# Nanobody variants against a Clostridium HEPN domain-containing protein

Target, a HEPN domain-containing protein from Clostridium: MERKVFIEGKNKSEQAYIGWESEELYLIGVKDGYKSSADDLLDKAILEGHKNRIDILDKYIFPIMFLYRHSIEISLKLIYRRVNGKIPTGHNLMTLWDRVDKDVLNLLNNDIKLKKLEEKYNTKIYRLNIDKKLLNEIKNLIKELQGIDSNGDVWRYLINKNGDLYFNKWKFIDYPNLKNTINYIYEFLDGLYCEVDEILVVRKS

Starting nanobody (numbered sequentially, without an antibody scheme): QLQLVESGGGLVQAGGSMRLSCAASRNIKTLTVGWHRQAPGKQRELVAKIHKDDTYYADSVKGRFTISRDNTKNTVYLQMNSLKVEDTAVYYCAAWSFVYNREYWGQGTQVTVSS

All structures and effects on binding here are computed, not measured, and reflect how a structure prediction model judges each interface.

## 1. Asn27Val

In the starting design, which serves as the first reference, CDR1 residue Asn27 rests against target Glu198 and makes a backbone hydrogen bond to it. Asn27Val is predicted to weaken binding. The candidate cannot be placed reliably on the target, so the cause is uncertain, but branched valine may disfavor the loop shape that asparagine allows.

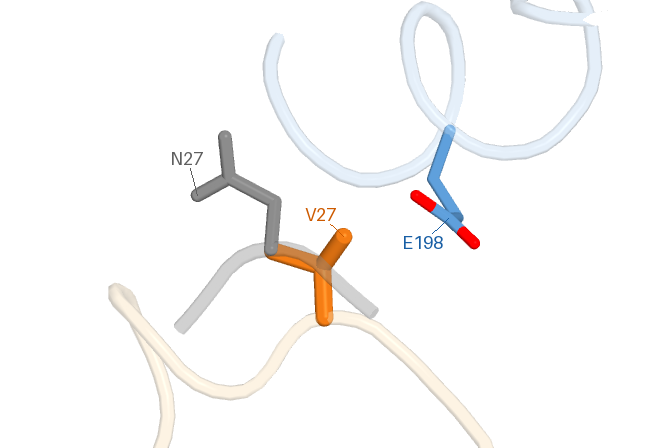
Asn27Val beside target Glu198, with the old side chain gray, the new one orange and target residues blue. Dashes in these pictures mark polar contacts in a single prediction; the text follows the consensus of the predictions, so the two can differ.

## 2. Tyr100Gly

Tyr100Gly removes a CDR3 side chain that contacts target Leu128, Asn129 and Glu195, with a hydrogen bond to the glutamate. This candidate is a far poorer predicted binder, with no dependable docking geometry. Glycine probably both leaves a gap at the interface and loosens the loop.

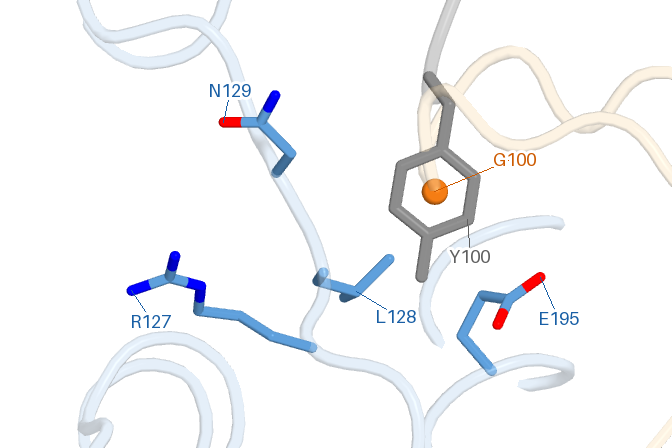
Tyr100Gly with target Arg127, Leu128, Asn129 and Glu195.

## 3. Arg26His and Thr30Tyr

Both mutations lie in CDR1. Arg26 forms a salt bridge with target Glu195 and leans on Glu198, while Thr30 sits against target Asp190, Gly191 and Cys194. Together they are predicted to weaken binding greatly, and the modelled complex becomes uncertain. Mostly neutral histidine may forfeit the salt bridge, and tyrosine may crowd the target helix, but the two effects cannot be separated here.

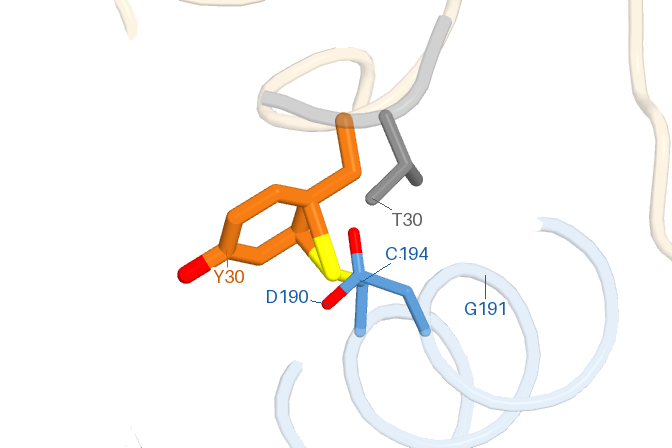
Thr30Tyr with target Asp190, Gly191 and Cys194.

## 4. Thr30Gln

Thr30Gln alone changes the CDR1 residue facing target Asp190, Gly191 and Cys194. The result is a poorer predicted binder whose contacts cannot be assigned with confidence. A glycine in a helix lets a partner approach closely, so compact threonine plausibly fits better than long, flexible glutamine.

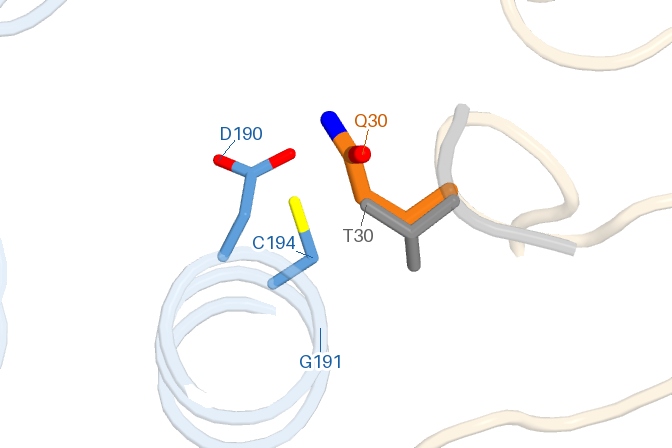
Thr30Gln with target Asp190, Gly191 and Cys194.

## 5. Lys52Arg

In CDR2, Lys52 lies against target Glu187 and forms salt bridges with both Glu187 and Asp190. Lys52Arg leaves predicted binding about the same, and the reference stays. Arginine reproduces those contacts, which suggests that either long, positive side chain can reach this acidic pair.

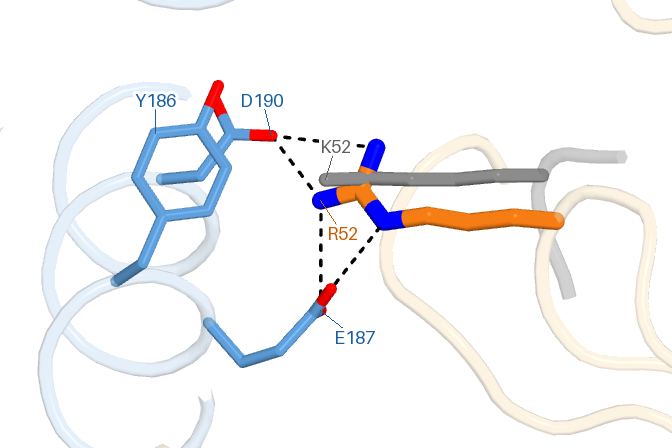
Lys52Arg with target Tyr186, Glu187 and Asp190.

## 6. Lys52His and Tyr100Arg

This candidate replaces the CDR2 lysine that bridges target Glu187 and Asp190, along with the CDR3 tyrosine that meets target Leu128, Asn129 and Glu195. The pair is predicted to weaken binding, and no trustworthy arrangement emerges. Histidine may fall short of the acids, or arginine may cover the tyrosine's patch poorly.

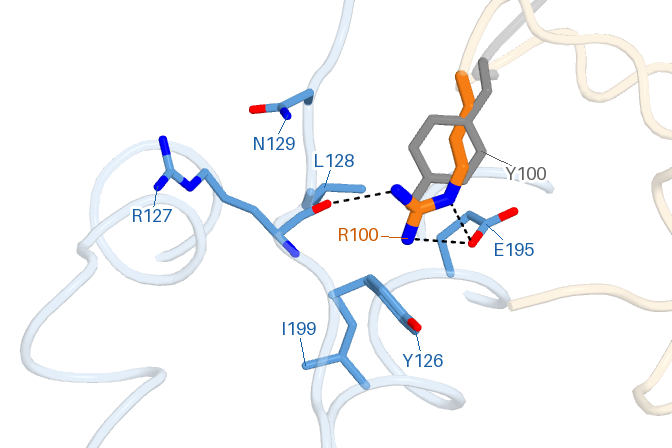
Tyr100Arg with target Tyr126, Arg127, Leu128, Asn129, Glu195 and Ile199.

## 7. Thr30Ile and Val99Ala

Thr30Ile alters the CDR1 contact with target Asp190, Gly191 and Cys194, and Val99Ala shortens a CDR3 residue touching target Ile130, Gly191 and Glu195. The combination is a much poorer predicted binder, and its position on the target is unresolved. Isoleucine could be too bulky for its site and alanine too small, though neither is tested alone.

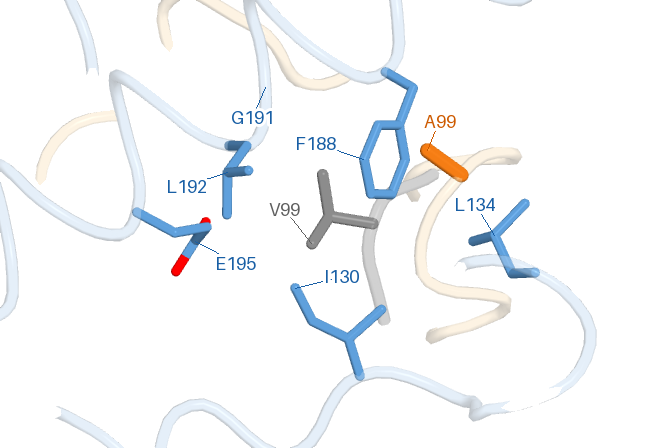
Val99Ala, laid onto the reference pose, with target Ile130, Leu134, Phe188, Gly191, Leu192 and Glu195.

## 8. Asn27Met and Tyr100Arg

Asn27Met changes the CDR1 neighbor of target Glu198, while Tyr100Arg changes the CDR3 contact with target Leu128, Asn129 and Glu195. Predicted binding weakens. With no reliable structure, the contacts do not reveal which mutation is responsible.

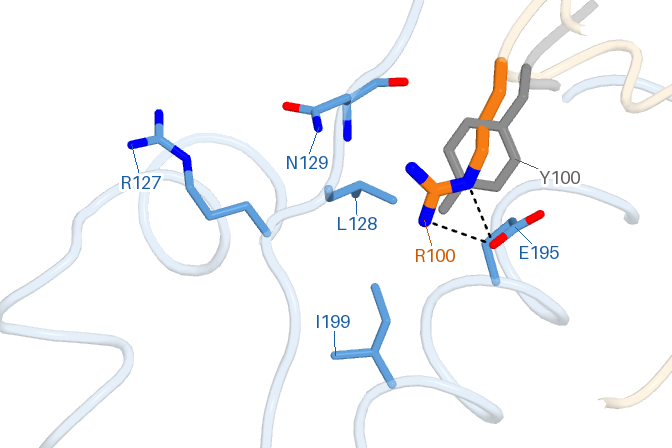
Tyr100Arg with target Arg127, Leu128, Asn129, Glu195 and Ile199.

## 9. Ser97Thr

Ser97Thr adds a methyl group to a CDR3 residue that has no consistent contact with the target. It is predicted to weaken binding sharply, leaving the nanobody's placement in doubt. Direct contacts do not explain this. One possibility is that the added branch disturbs the loop carrying nanobody Phe98 and Val99.

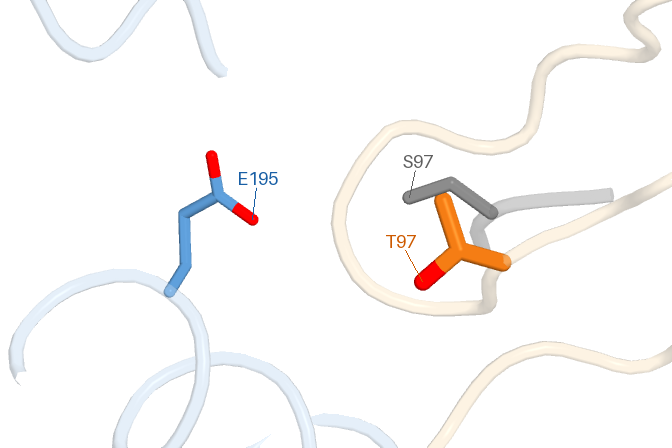
Ser97Thr with target Glu195.

## 10. Lys52His

Here Lys52His is the only mutation, replacing the CDR2 salt-bridge partner of target Glu187 and Asp190. The candidate is a far poorer predicted binder and lacks a well-defined bound position. Histidine is probably too short to reach both acids. The drop is larger than in candidate 6, which also carries Tyr100Arg, for reasons the contacts do not show.

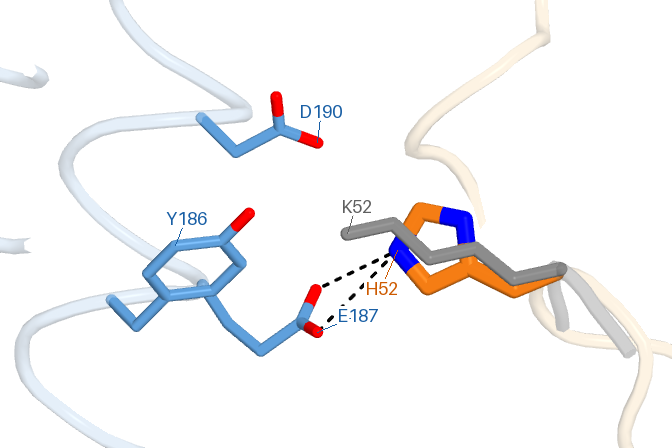
Lys52His with target Tyr186, Glu187 and Asp190.

## 11. Arg26Phe

Arg26Phe puts an aromatic ring in place of the CDR1 arginine that pairs with target Glu195 and touches Glu198. Binding is predicted to weaken greatly, and no convincing complex forms in the model. Phenylalanine cannot make a salt bridge, so this result, like candidate 3, is consistent with a preference for positive charge beside these glutamates.

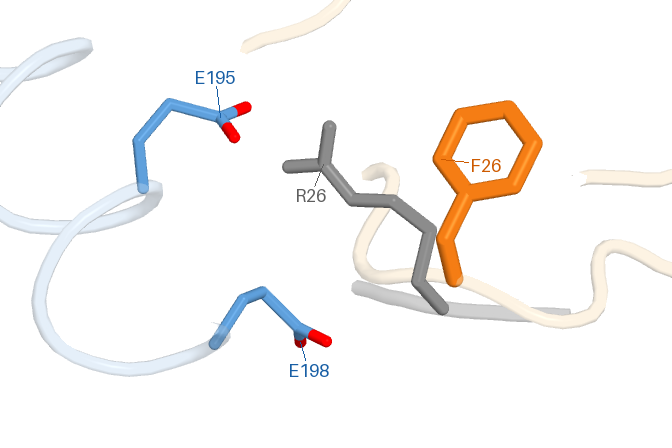
Arg26Phe, laid onto the reference pose, with target Glu195 and Glu198.

## 12. Lys52Tyr

Lys52Tyr exchanges the CDR2 lysine, salt-bridged to target Glu187 and Asp190, for a neutral aromatic residue. This candidate is a better predicted binder and becomes the reference. Tyr52 lies against Glu187 and hydrogen bonds to Asp190, so charge appears dispensable here. What lysine, arginine and tyrosine share, and histidine probably lacks, is the length to deliver a hydrogen bond donor to Asp190.

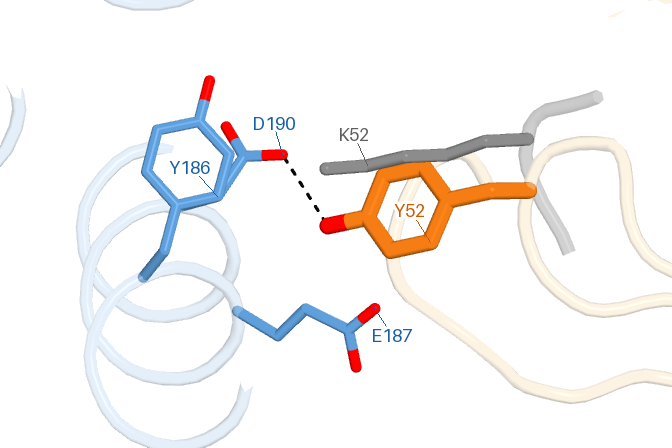
Lys52Tyr with target Tyr186, Glu187 and Asp190.

## 13. Tyr52Phe and Asn101Leu

Nanobody Tyr52 contacts target Glu187 and hydrogen bonds to Asp190, whereas Asn101 in CDR3 only grazes target Asp131. Mutating them to phenylalanine and leucine is predicted to weaken binding severely, and the docking becomes unreliable. Loss of the tyrosine hydroxyl is a plausible cause, but Asn101Leu may also contribute.

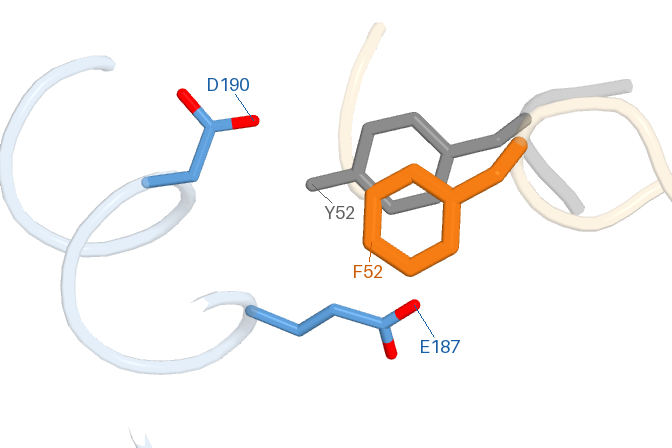
Tyr52Phe, laid onto the reference pose, with target Glu187 and Asp190.

## 14. Leu31Tyr and Arg102Lys

Neither Leu31 in CDR1 nor Arg102 in CDR3 touches the target consistently. Leu31Tyr with Arg102Lys is predicted to strengthen binding, and both join Lys52Tyr in the reference. Tyr31 now hydrogen bonds to target Glu195, while Lys102 still makes no lasting contact. The new bond is the likelier explanation, although no candidate isolates it.

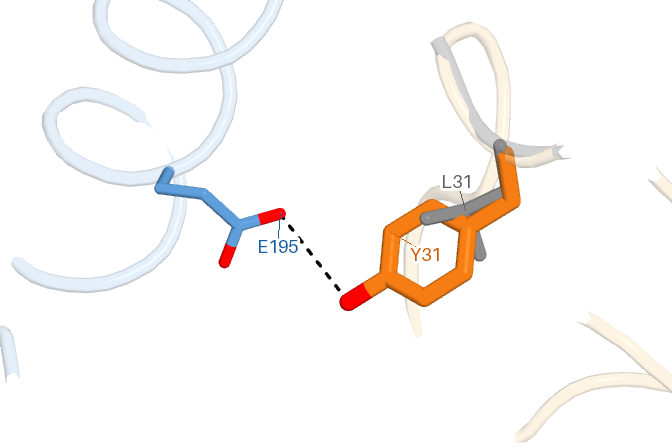
Leu31Tyr with target Glu195.

## 15. Tyr100Leu

Tyr100Leu replaces the CDR3 tyrosine that lies against target Leu128, Asn129 and Glu195 and hydrogen bonds to the last of these. The result is a better predicted binder, carried forward as the reference. Leu100 keeps only the packing against Glu195, but its neighbor Val99 gains contacts with target Phe188 and Leu192. A smaller hydrophobic side chain may let the loop settle further into this nonpolar patch while retaining bulk that glycine lacks.

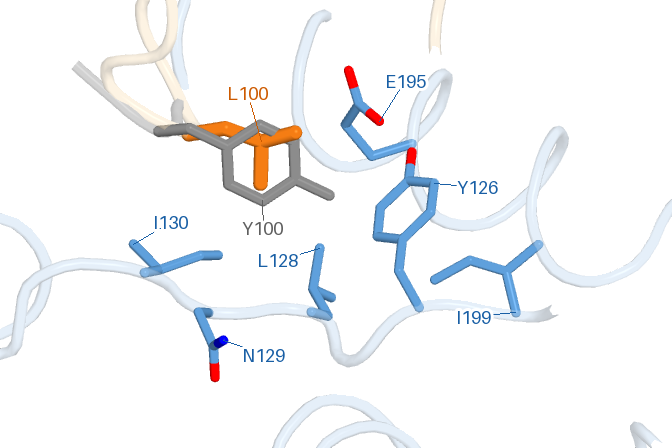
Tyr100Leu with target Tyr126, Leu128, Asn129, Ile130, Glu195 and Ile199.

## 16. Leu100His

Leu100His places a polar ring where the CDR3 leucine rests on target Glu195. It is predicted to weaken binding greatly, so leucine stays. The model gives no firm placement, but histidine may be costlier to bury than leucine or tyrosine and may support the loop less well.

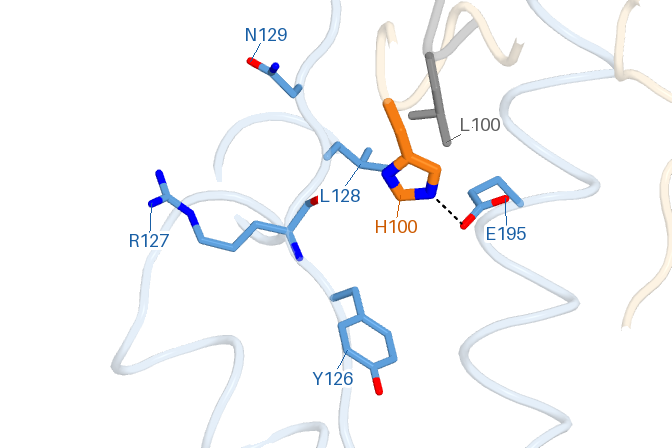
Leu100His with target Tyr126, Arg127, Leu128, Asn129 and Glu195.

## Resulting design and target preferences

Candidate 15 is the best overall and a far better predicted binder than the start, with a confidently modelled interface. It carries Leu31Tyr, Lys52Tyr, Tyr100Leu and Arg102Lys.

Final nanobody: QLQLVESGGGLVQAGGSMRLSCAASRNIKTYTVGWHRQAPGKQRELVAKIHYDDTYYADSVKGRFTISRDNTKNTVYLQMNSLKVEDTAVYYCAAWSFVLNKEYWGQGTQVTVSS

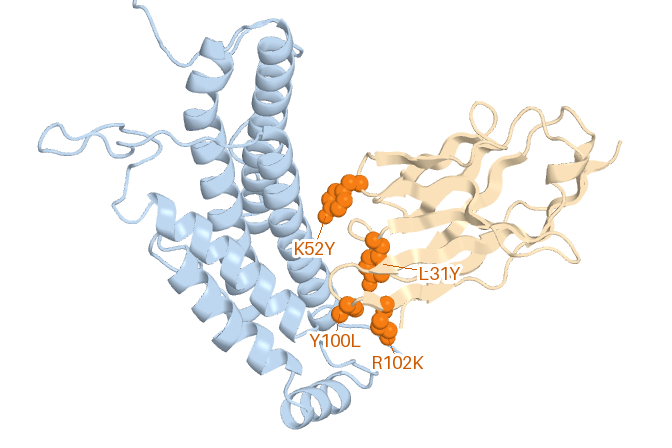
The whole final complex, with the target pale blue, the nanobody pale orange and side chains that differ from the start as orange spheres.

The predictions favor a hydrophobic CDR3 tip. Nanobody Phe98, which is never varied, contacts target Leu134, Tyr184, Glu187 and Phe188, while Val99 meets target Ile130, Phe188, Gly191 and Leu192. At nanobody position 100, leucine fares better than tyrosine.

Around that tip, they favor side chains that can bond to the target's acidic helix. In CDR1, Arg26 and Tyr31 engage target Glu195, compact Thr30 fits over target Gly191, and Lys29 pairs with target Asp190 despite lying near the like charge of target Lys31. In CDR2, His51 hydrogen bonds to target Glu187, and position 52 suits a long donor that reaches target Asp190, with tyrosine the best of those tried.

Single mutations argue against phenylalanine at nanobody position 26, valine at 27, glutamine at 30, histidine at 52, and glycine or histidine at 100. The predictions also favor keeping Ser97, where even threonine is costly although the serine has no stable contact with the target.